Interviewer: The target is a WYL domain-containing protein from Betaproteobacteria, possibly just one domain of it: MQVIKEAIKNKQTLMICYKGLPRIIEAHVYGANSAGQEFVRGYQIGGASCTDEVGWKLLDVRKIQAVTIIPDQHFAKPRQGYVRNDPAITTVYAQV

The starting design is a 64-residue minibinder: RSEEEEFEAIAEEIYEILQLNGRRAEREYKRLQRRFGAEKVLASFIRMTEEQAEWLARYRRRNQ

Co-folded model of the target and the binder:
């Protein structure tokens, strides 16, 4: 997912269709678990969610239906609660 | 209403829903899906992501 890697590298905000729902997400880590399944750890700042909890989400890349970088929208610092070496993502392809 | 006009209407509503959070955004998105059908809403969102900055520039001009 080159778009996701680029957004992480440049701290750009993503517009994502995930499991049929529109989301605005600050992607912080992209990688795989020990079984080779790919995930994105990101902080959701807008859009639909199945819960009232705004914040950290773990997205299964196979369930992302569309993704693009939002022009001229960046985040300056990792969100509070960001943990490098995320245990859900054991092989890191890109991280903030 | 032409196909292009329908796309612009749906895409605008999706972008506005993205500015909402959580369950409110989900409720509004479900309402949009009921109006136009889930399949058409998804297709419009995918097209919107493919147009990227071009779509956003049109949106900003309309909503100044």
């Amino acid at each position: 997912m080159q778009v996701i890697k680029e957004a992480i590298k440049n701290k750009q905000t993503l517009m994502i269709c995930y499991k049929g729902l529109p989301r605005i997400i600050e992607a912080h880590v992209y990688g795989a678990n020990s079984a080779g399944q790919e995930f994105v750890r990101g902080y959701q700042i807008g859009g639909a969610s199945c819960t009232d909890e705004v914040g950290w989400k773990l997205l299964d890349v196979r369930k992302i239906q569309a993704v693009t970088i939002i022009p001229d929208q960046h985040f300056a610092k990792p969100r509070q609660g960001y943990v490098r070496n995320d245990p859900a993502i054991t092989t890191v392809y890109a991280q903030v | 209403r032409s196909e292009e006009e329908e796309f612009e209407a749906i895409a605008e509503e999706i972008y506005e829903i993205l500015q909402l959070n959580g369950r409110r955004a989900e409720r509004e998105y479900k309402r949009l899906q009921r109006r136009f059908g889930a399949e058409k809403v998804l297709a419009s969102f995918i097209r919107m992501t493919e147009e990227q900055a071009e779509w956003l520039a049109r949106y900003r001009r309309r909503n100044q």

Where do they meet?

Designer: Three binder helices and a loop lie against target strands bearing M15, C17, P22, I24 and T68, and target loops around G47, D52 and P71. Nothing here is measured in a lab: structures and outcomes alike are computed predictions.

Interviewer: Each variant modifies the best design so far, the parent sequence. What does I46A+R60F do?

Designer: It is expected to be a much weaker binder. In the parent's third helix, I46 grazes target A66, and R60 grazes target P71 and D72. The variant has no reliable placement, and such light contacts don't explain why.

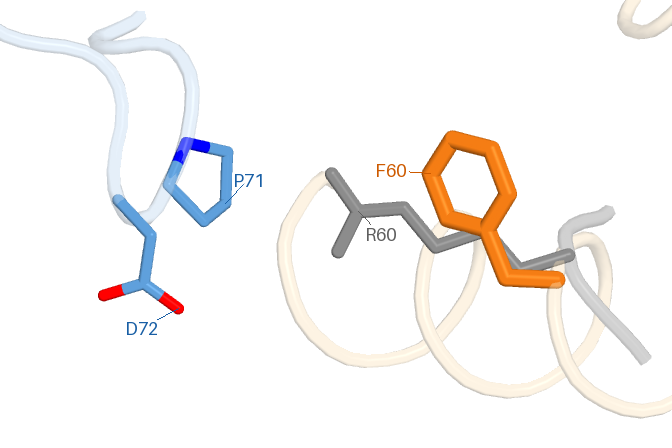
R60F beside target P71 and D72, with the old side chain gray, the new one orange and target residues blue. Only one of the repeated predictions is pictured each time, with dashes for its possible hydrogen bonds; only those that persist from model to model count as bonds in the text.

Interviewer: And L20E, in the binder's loop?

Designer: Expect a far weaker binder, with no dependable docking. L20 hydrogen-bonds to target G47 backbone to backbone. Glutamate could do that too, so losing the hydrophobic side chain may instead unsettle the binder's own loop.

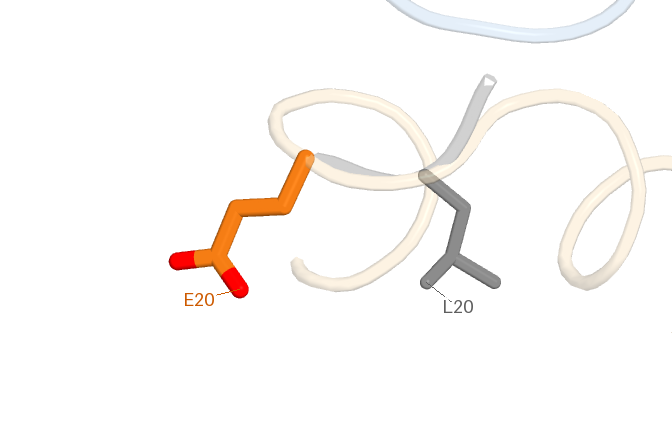
L20E overlaid on the parent's pose, with no target residue near enough to draw.

Interviewer: What about G22N, in the same loop?

Designer: Predicted binding is about the same. Asparagine keeps glycine's backbone hydrogen bond to target G47, and binder R60 gains a salt bridge to target D72. Glycine is evidently not essential, but the parent stays.

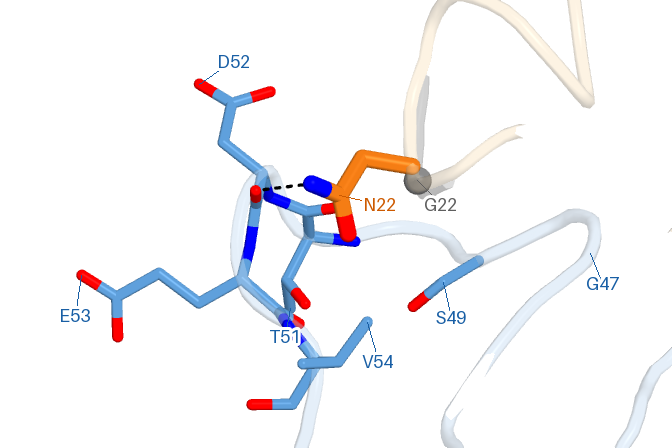
G22N among target G47, S49, T51, D52, E53 and V54.

Interviewer: How does A25M fare?

Designer: That variant should be a much weaker binder. A25, in the second helix, nestles against target G47 and A48. Methionine probably cannot fit so close to the target's backbone, and the complex becomes uncertain.

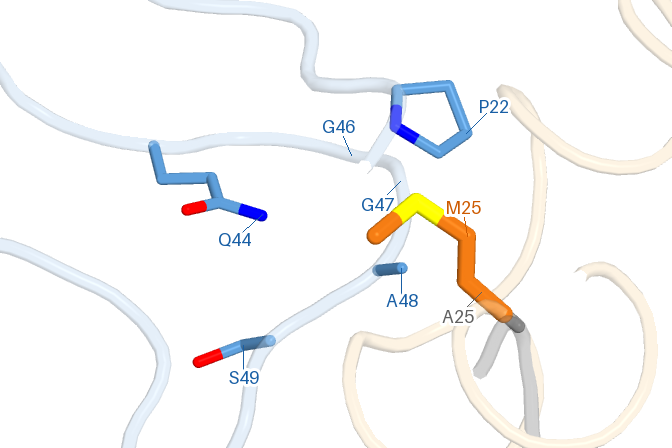
A25M overlaid on the parent's pose, near target G46, G47, A48 and S49.

Interviewer: And T49D+L56I, in the third helix?

Designer: A far weaker binder is expected, with no trustworthy arrangement. T49 rests on target A66 and T68, and L56 on target P71. Burying aspartate's charge could be costly, though the branched isoleucine may also contribute.

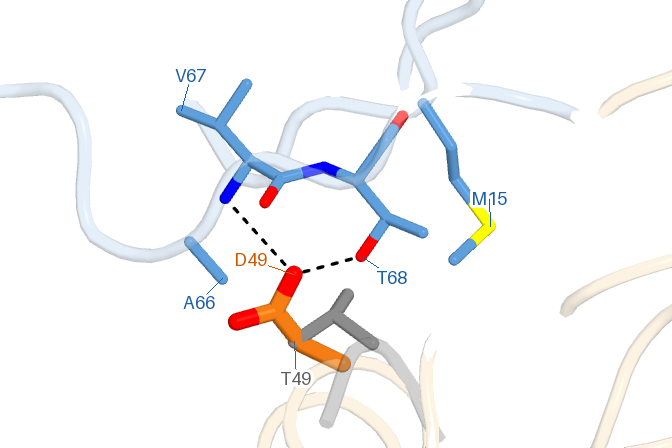
T49D beside target M15, A66, V67 and T68.

Interviewer: What happens with L18F, in the first helix?

Designer: It comes out as a much weaker predicted binder. L18 fits against target M15, P22, R23 and I24 while its backbone bonds to target G47. The variant finds no convincing position, perhaps because a rigid ring suits this enclosed spot poorly.

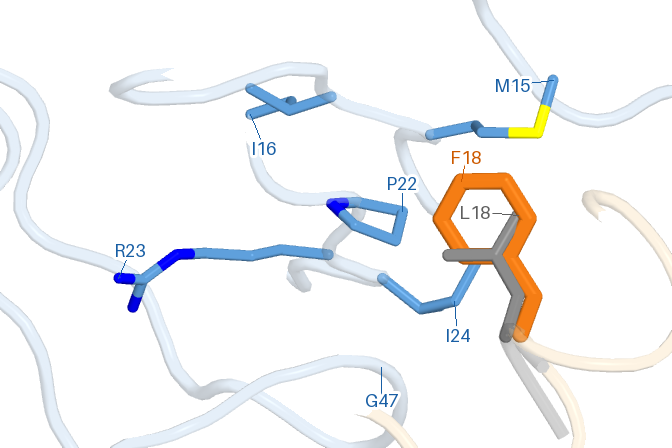
L18F among target M15, P22, R23, I24 and G47.

Interviewer: What about Q19R+A53Y?

Designer: This is expected to be a weaker binder. Q19, in the first helix, brushes target I24, whereas arginine makes no lasting contact. Y53, in the third, meets target P71 as alanine does, and binder N21 gains contact with target G46. None of that clearly accounts for the decline.

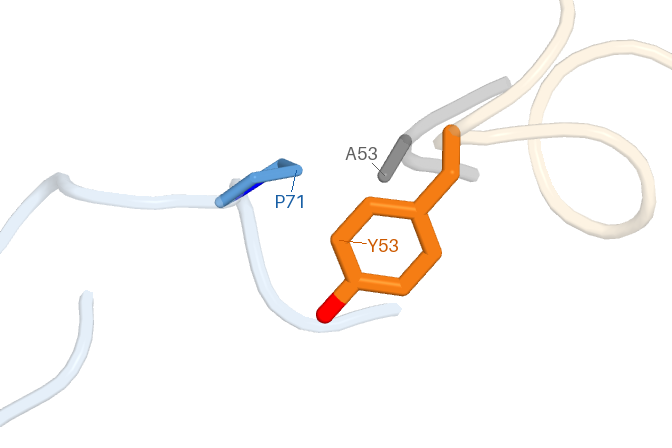
A53Y beside target P71.

Interviewer: And R23I+F45P?

Designer: The prediction is a far weaker binder, without a settled complex. Isoleucine cannot keep the salt bridge from binder R23, in the second helix, to target D52. Proline replaces a ring lying across target M15, I16, C17 and P22, and may distort the third helix.

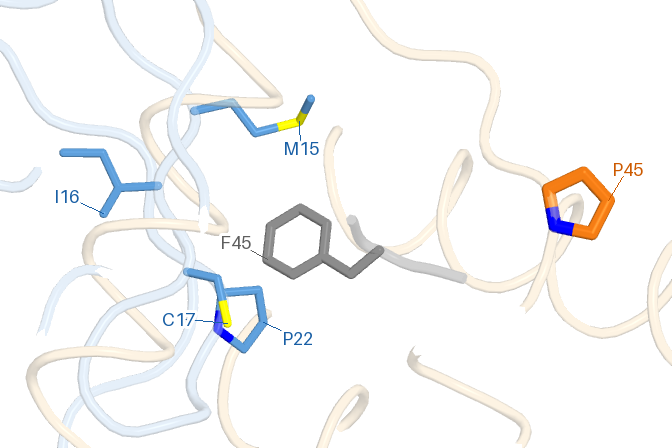
F45P overlaid on the parent's pose, near target M15, I16, C17 and P22.

Interviewer: What about R23Q+F45I?

Designer: Again, expect a much weaker binder with no reliable placement. Glutamine lacks the charge for that salt bridge, and isoleucine reshapes the contact around target C17. Both pairs remove binder R23, which suggests it matters, but neither isolates it.

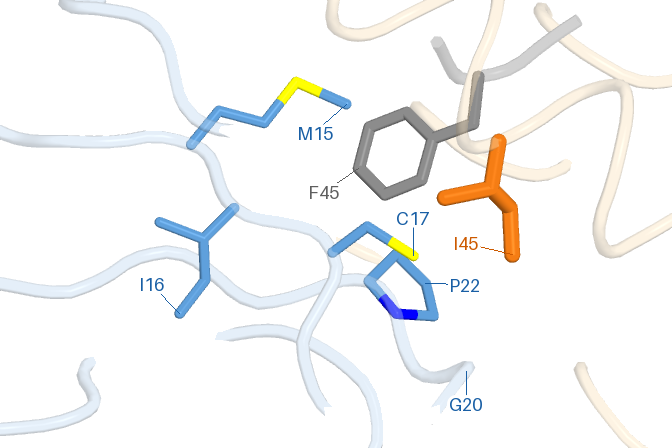
F45I near target M15, I16, C17, G20 and P22.

Interviewer: How does Q33E+Q52F do?

Designer: It is expected to be a much stronger binder, and becomes the parent sequence. Q52, in the third helix, touches and hydrogen-bonds to target T68; phenylalanine gives up that bond but spreads across target M15, T68, I70 and P71. Binder G22 and R23 gain backbone bonds to target S49 and T51 respectively, while binder A53 leaves target P71. Position 33, in the second helix, has no steady contact either way. Covering the largely hydrophobic patch is the likelier cause, though the changes come together.

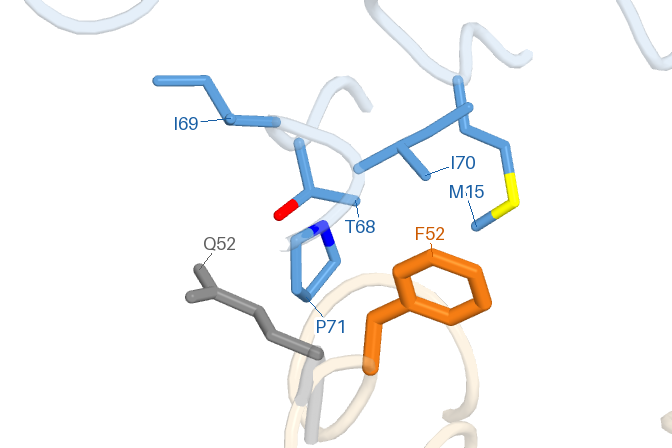
Q52F against target M15, T68, I69, I70 and P71.

Interviewer: And F45N on that parent?

Designer: A stronger binder is predicted, so it is carried forward. Asparagine keeps target C17 and P22 but releases M15 and I16. Binder I14 now reaches target P22, and binder N21 and Y29 hydrogen-bond to the backbones of target I45 and G20 respectively. Binder G22 loses its bond to target S49, and binder T49 its contact with target T68. A compact polar residue may let its neighbours settle better.

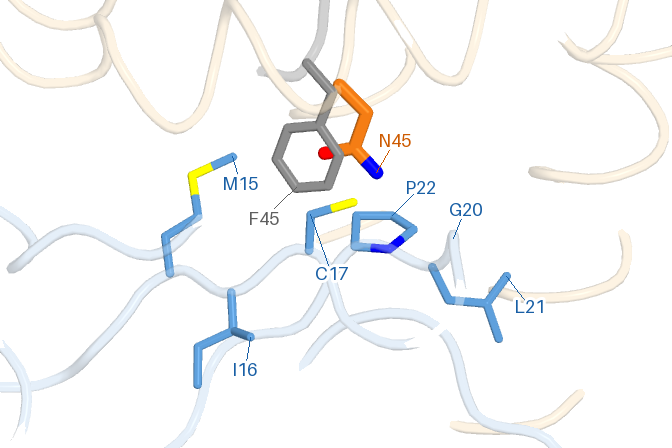
F45N near target M15, C17, G20 and P22.

Interviewer: What does L18Y do?

Designer: It should be a weaker binder. Tyrosine keeps leucine's contacts, and binder T49 regains target T68. However, binder I14 loses target P22, and binder N21 its bond to target I45. As with phenylalanine, the ring may crowd the site.

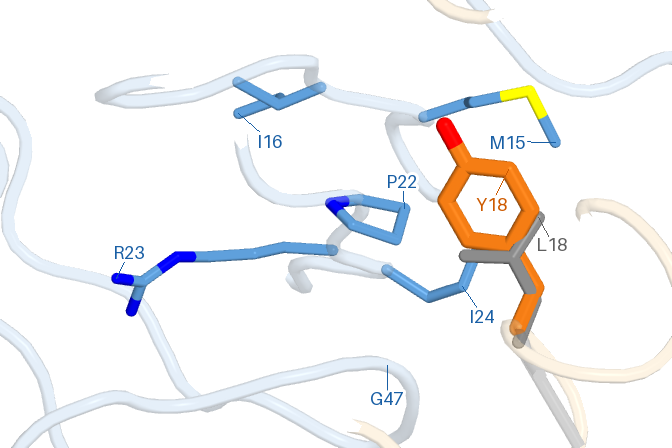
L18Y among target M15, P22, R23, I24 and G47.

Interviewer: And L18I+E26Y?

Designer: This pair is expected to make a stronger binder, and becomes the parent. I18 lets go of target M15 and R23 but sits against P22, I24 and G47, keeping the backbone bond. In the second helix, E26 only skims target A48, S49 and C50, while tyrosine lies against target L21, S49 and C50. Binder N21 also touches target I45, and binder G22 recovers its bond to target S49. Either a snugger aliphatic fit or the added aromatic surface could be responsible.

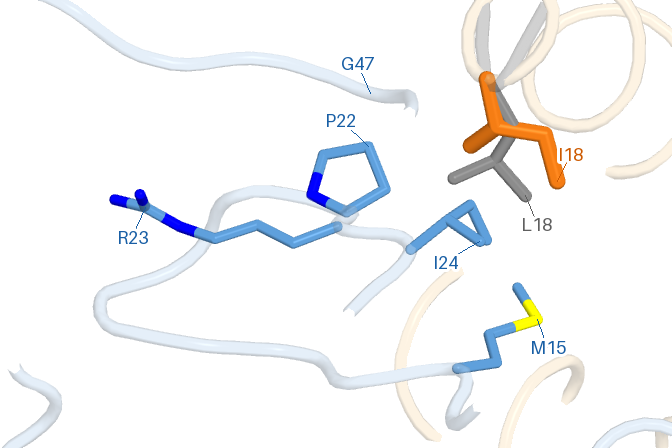
L18I among target M15, P22, R23, I24 and G47.

Interviewer: What about L20F+Y29F?

Designer: Expect a far weaker binder, with no credible docking. Y29, in the second helix, lies on target L21 and P22, and phenylalanine lacks the hydroxyl for its bond to target G20. The other change adds a ring to the loop that bonds to target G47. Since L20E also fares badly, binder position 20 is suspect.

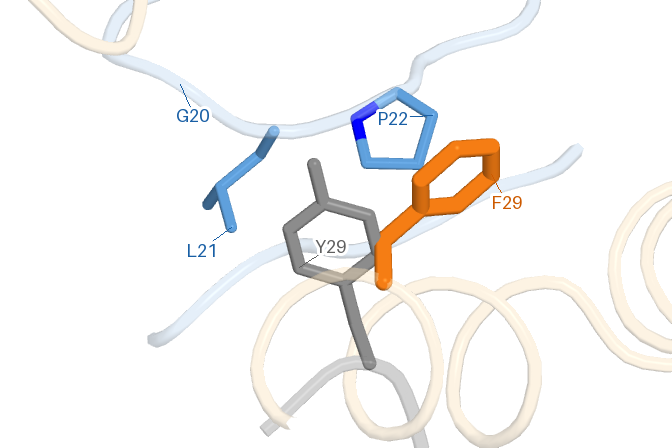
Y29F overlaid on the parent's pose, near target G20, L21 and P22.

Interviewer: And Y29L+L42M?

Designer: It is expected to be a comparable binder, so the parent stays. L29 retains target L21 and P22 without the hydrogen bond, suggesting that bond is dispensable here. In the third helix, L42 grazes target C17, G20 and Q65, and methionine only the latter two. New contacts from binder R23, Y26 and N45 to target T51, A48 and P22, respectively, may compensate.

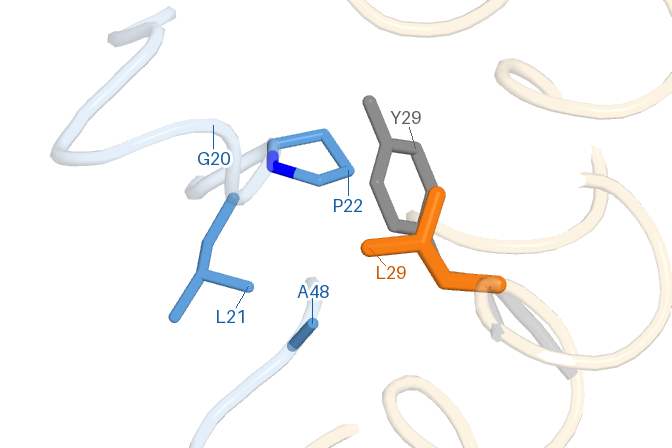
Y29L near target G20, L21, P22 and A48.

Interviewer: How does N45R+I46L fare?

Designer: A much weaker binder is predicted. Arginine extends from asparagine's contact, target C17, to target G20 and P22, bonding to G20's backbone. Position 46 shifts from target Q65 to C17. Meanwhile, binder I14 loses target P22, and binder Y29 its bond to target G20. The long, charged arginine may displace these neighbours, though leucine could share the blame.

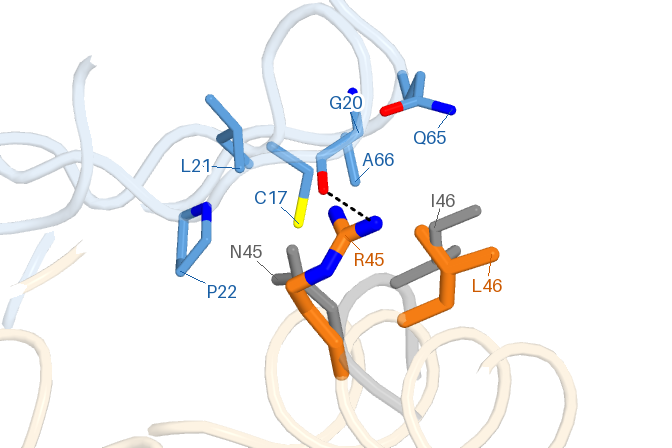
N45R+I46L near target C17, G20, P22, Q65 and A66.

Interviewer: Which design is best overall?

Designer: The one carrying L18I+E26Y+Q33E+F45N+Q52F, expected to be a much stronger binder than the start, with a confidently modelled interface: RSEEEEFEAIAEEIYEIIQLNGRRAYREYKRLERRFGAEKVLASNIRMTEEFAEWLARYRRRNQ

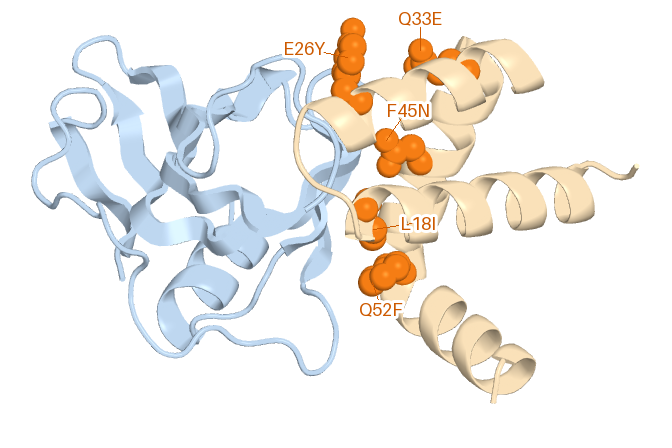
The final complex, with the target pale blue, the binder pale orange and side chains that differ from the start as orange spheres.

Interviewer: What does this target want from a binder?

Designer: The predictions favor a close fit along the target's G47 loop, held by backbone bonds from binder positions 18, 20 and 22. That goes with an aliphatic residue at 18, leucine at 20 and a small alanine at 25, with binder R23 paired to target D52.

They also favor hydrophobic cover: tyrosine at binder 26 beside target L21 and C50, tyrosine or leucine at 29 over target L21 and P22, and phenylalanine at 52 across target M15, T68, I70 and P71. Compact asparagine suits binder 45, beside target C17, with T49 and L56 retained along that helix.

The clearest things to avoid in the binder are rings at 18, glutamate at 20 and bulk at 25. Aspartate at 49, losing R23, and proline, isoleucine or arginine at 45 also look unfavorable, though that evidence comes only from paired changes.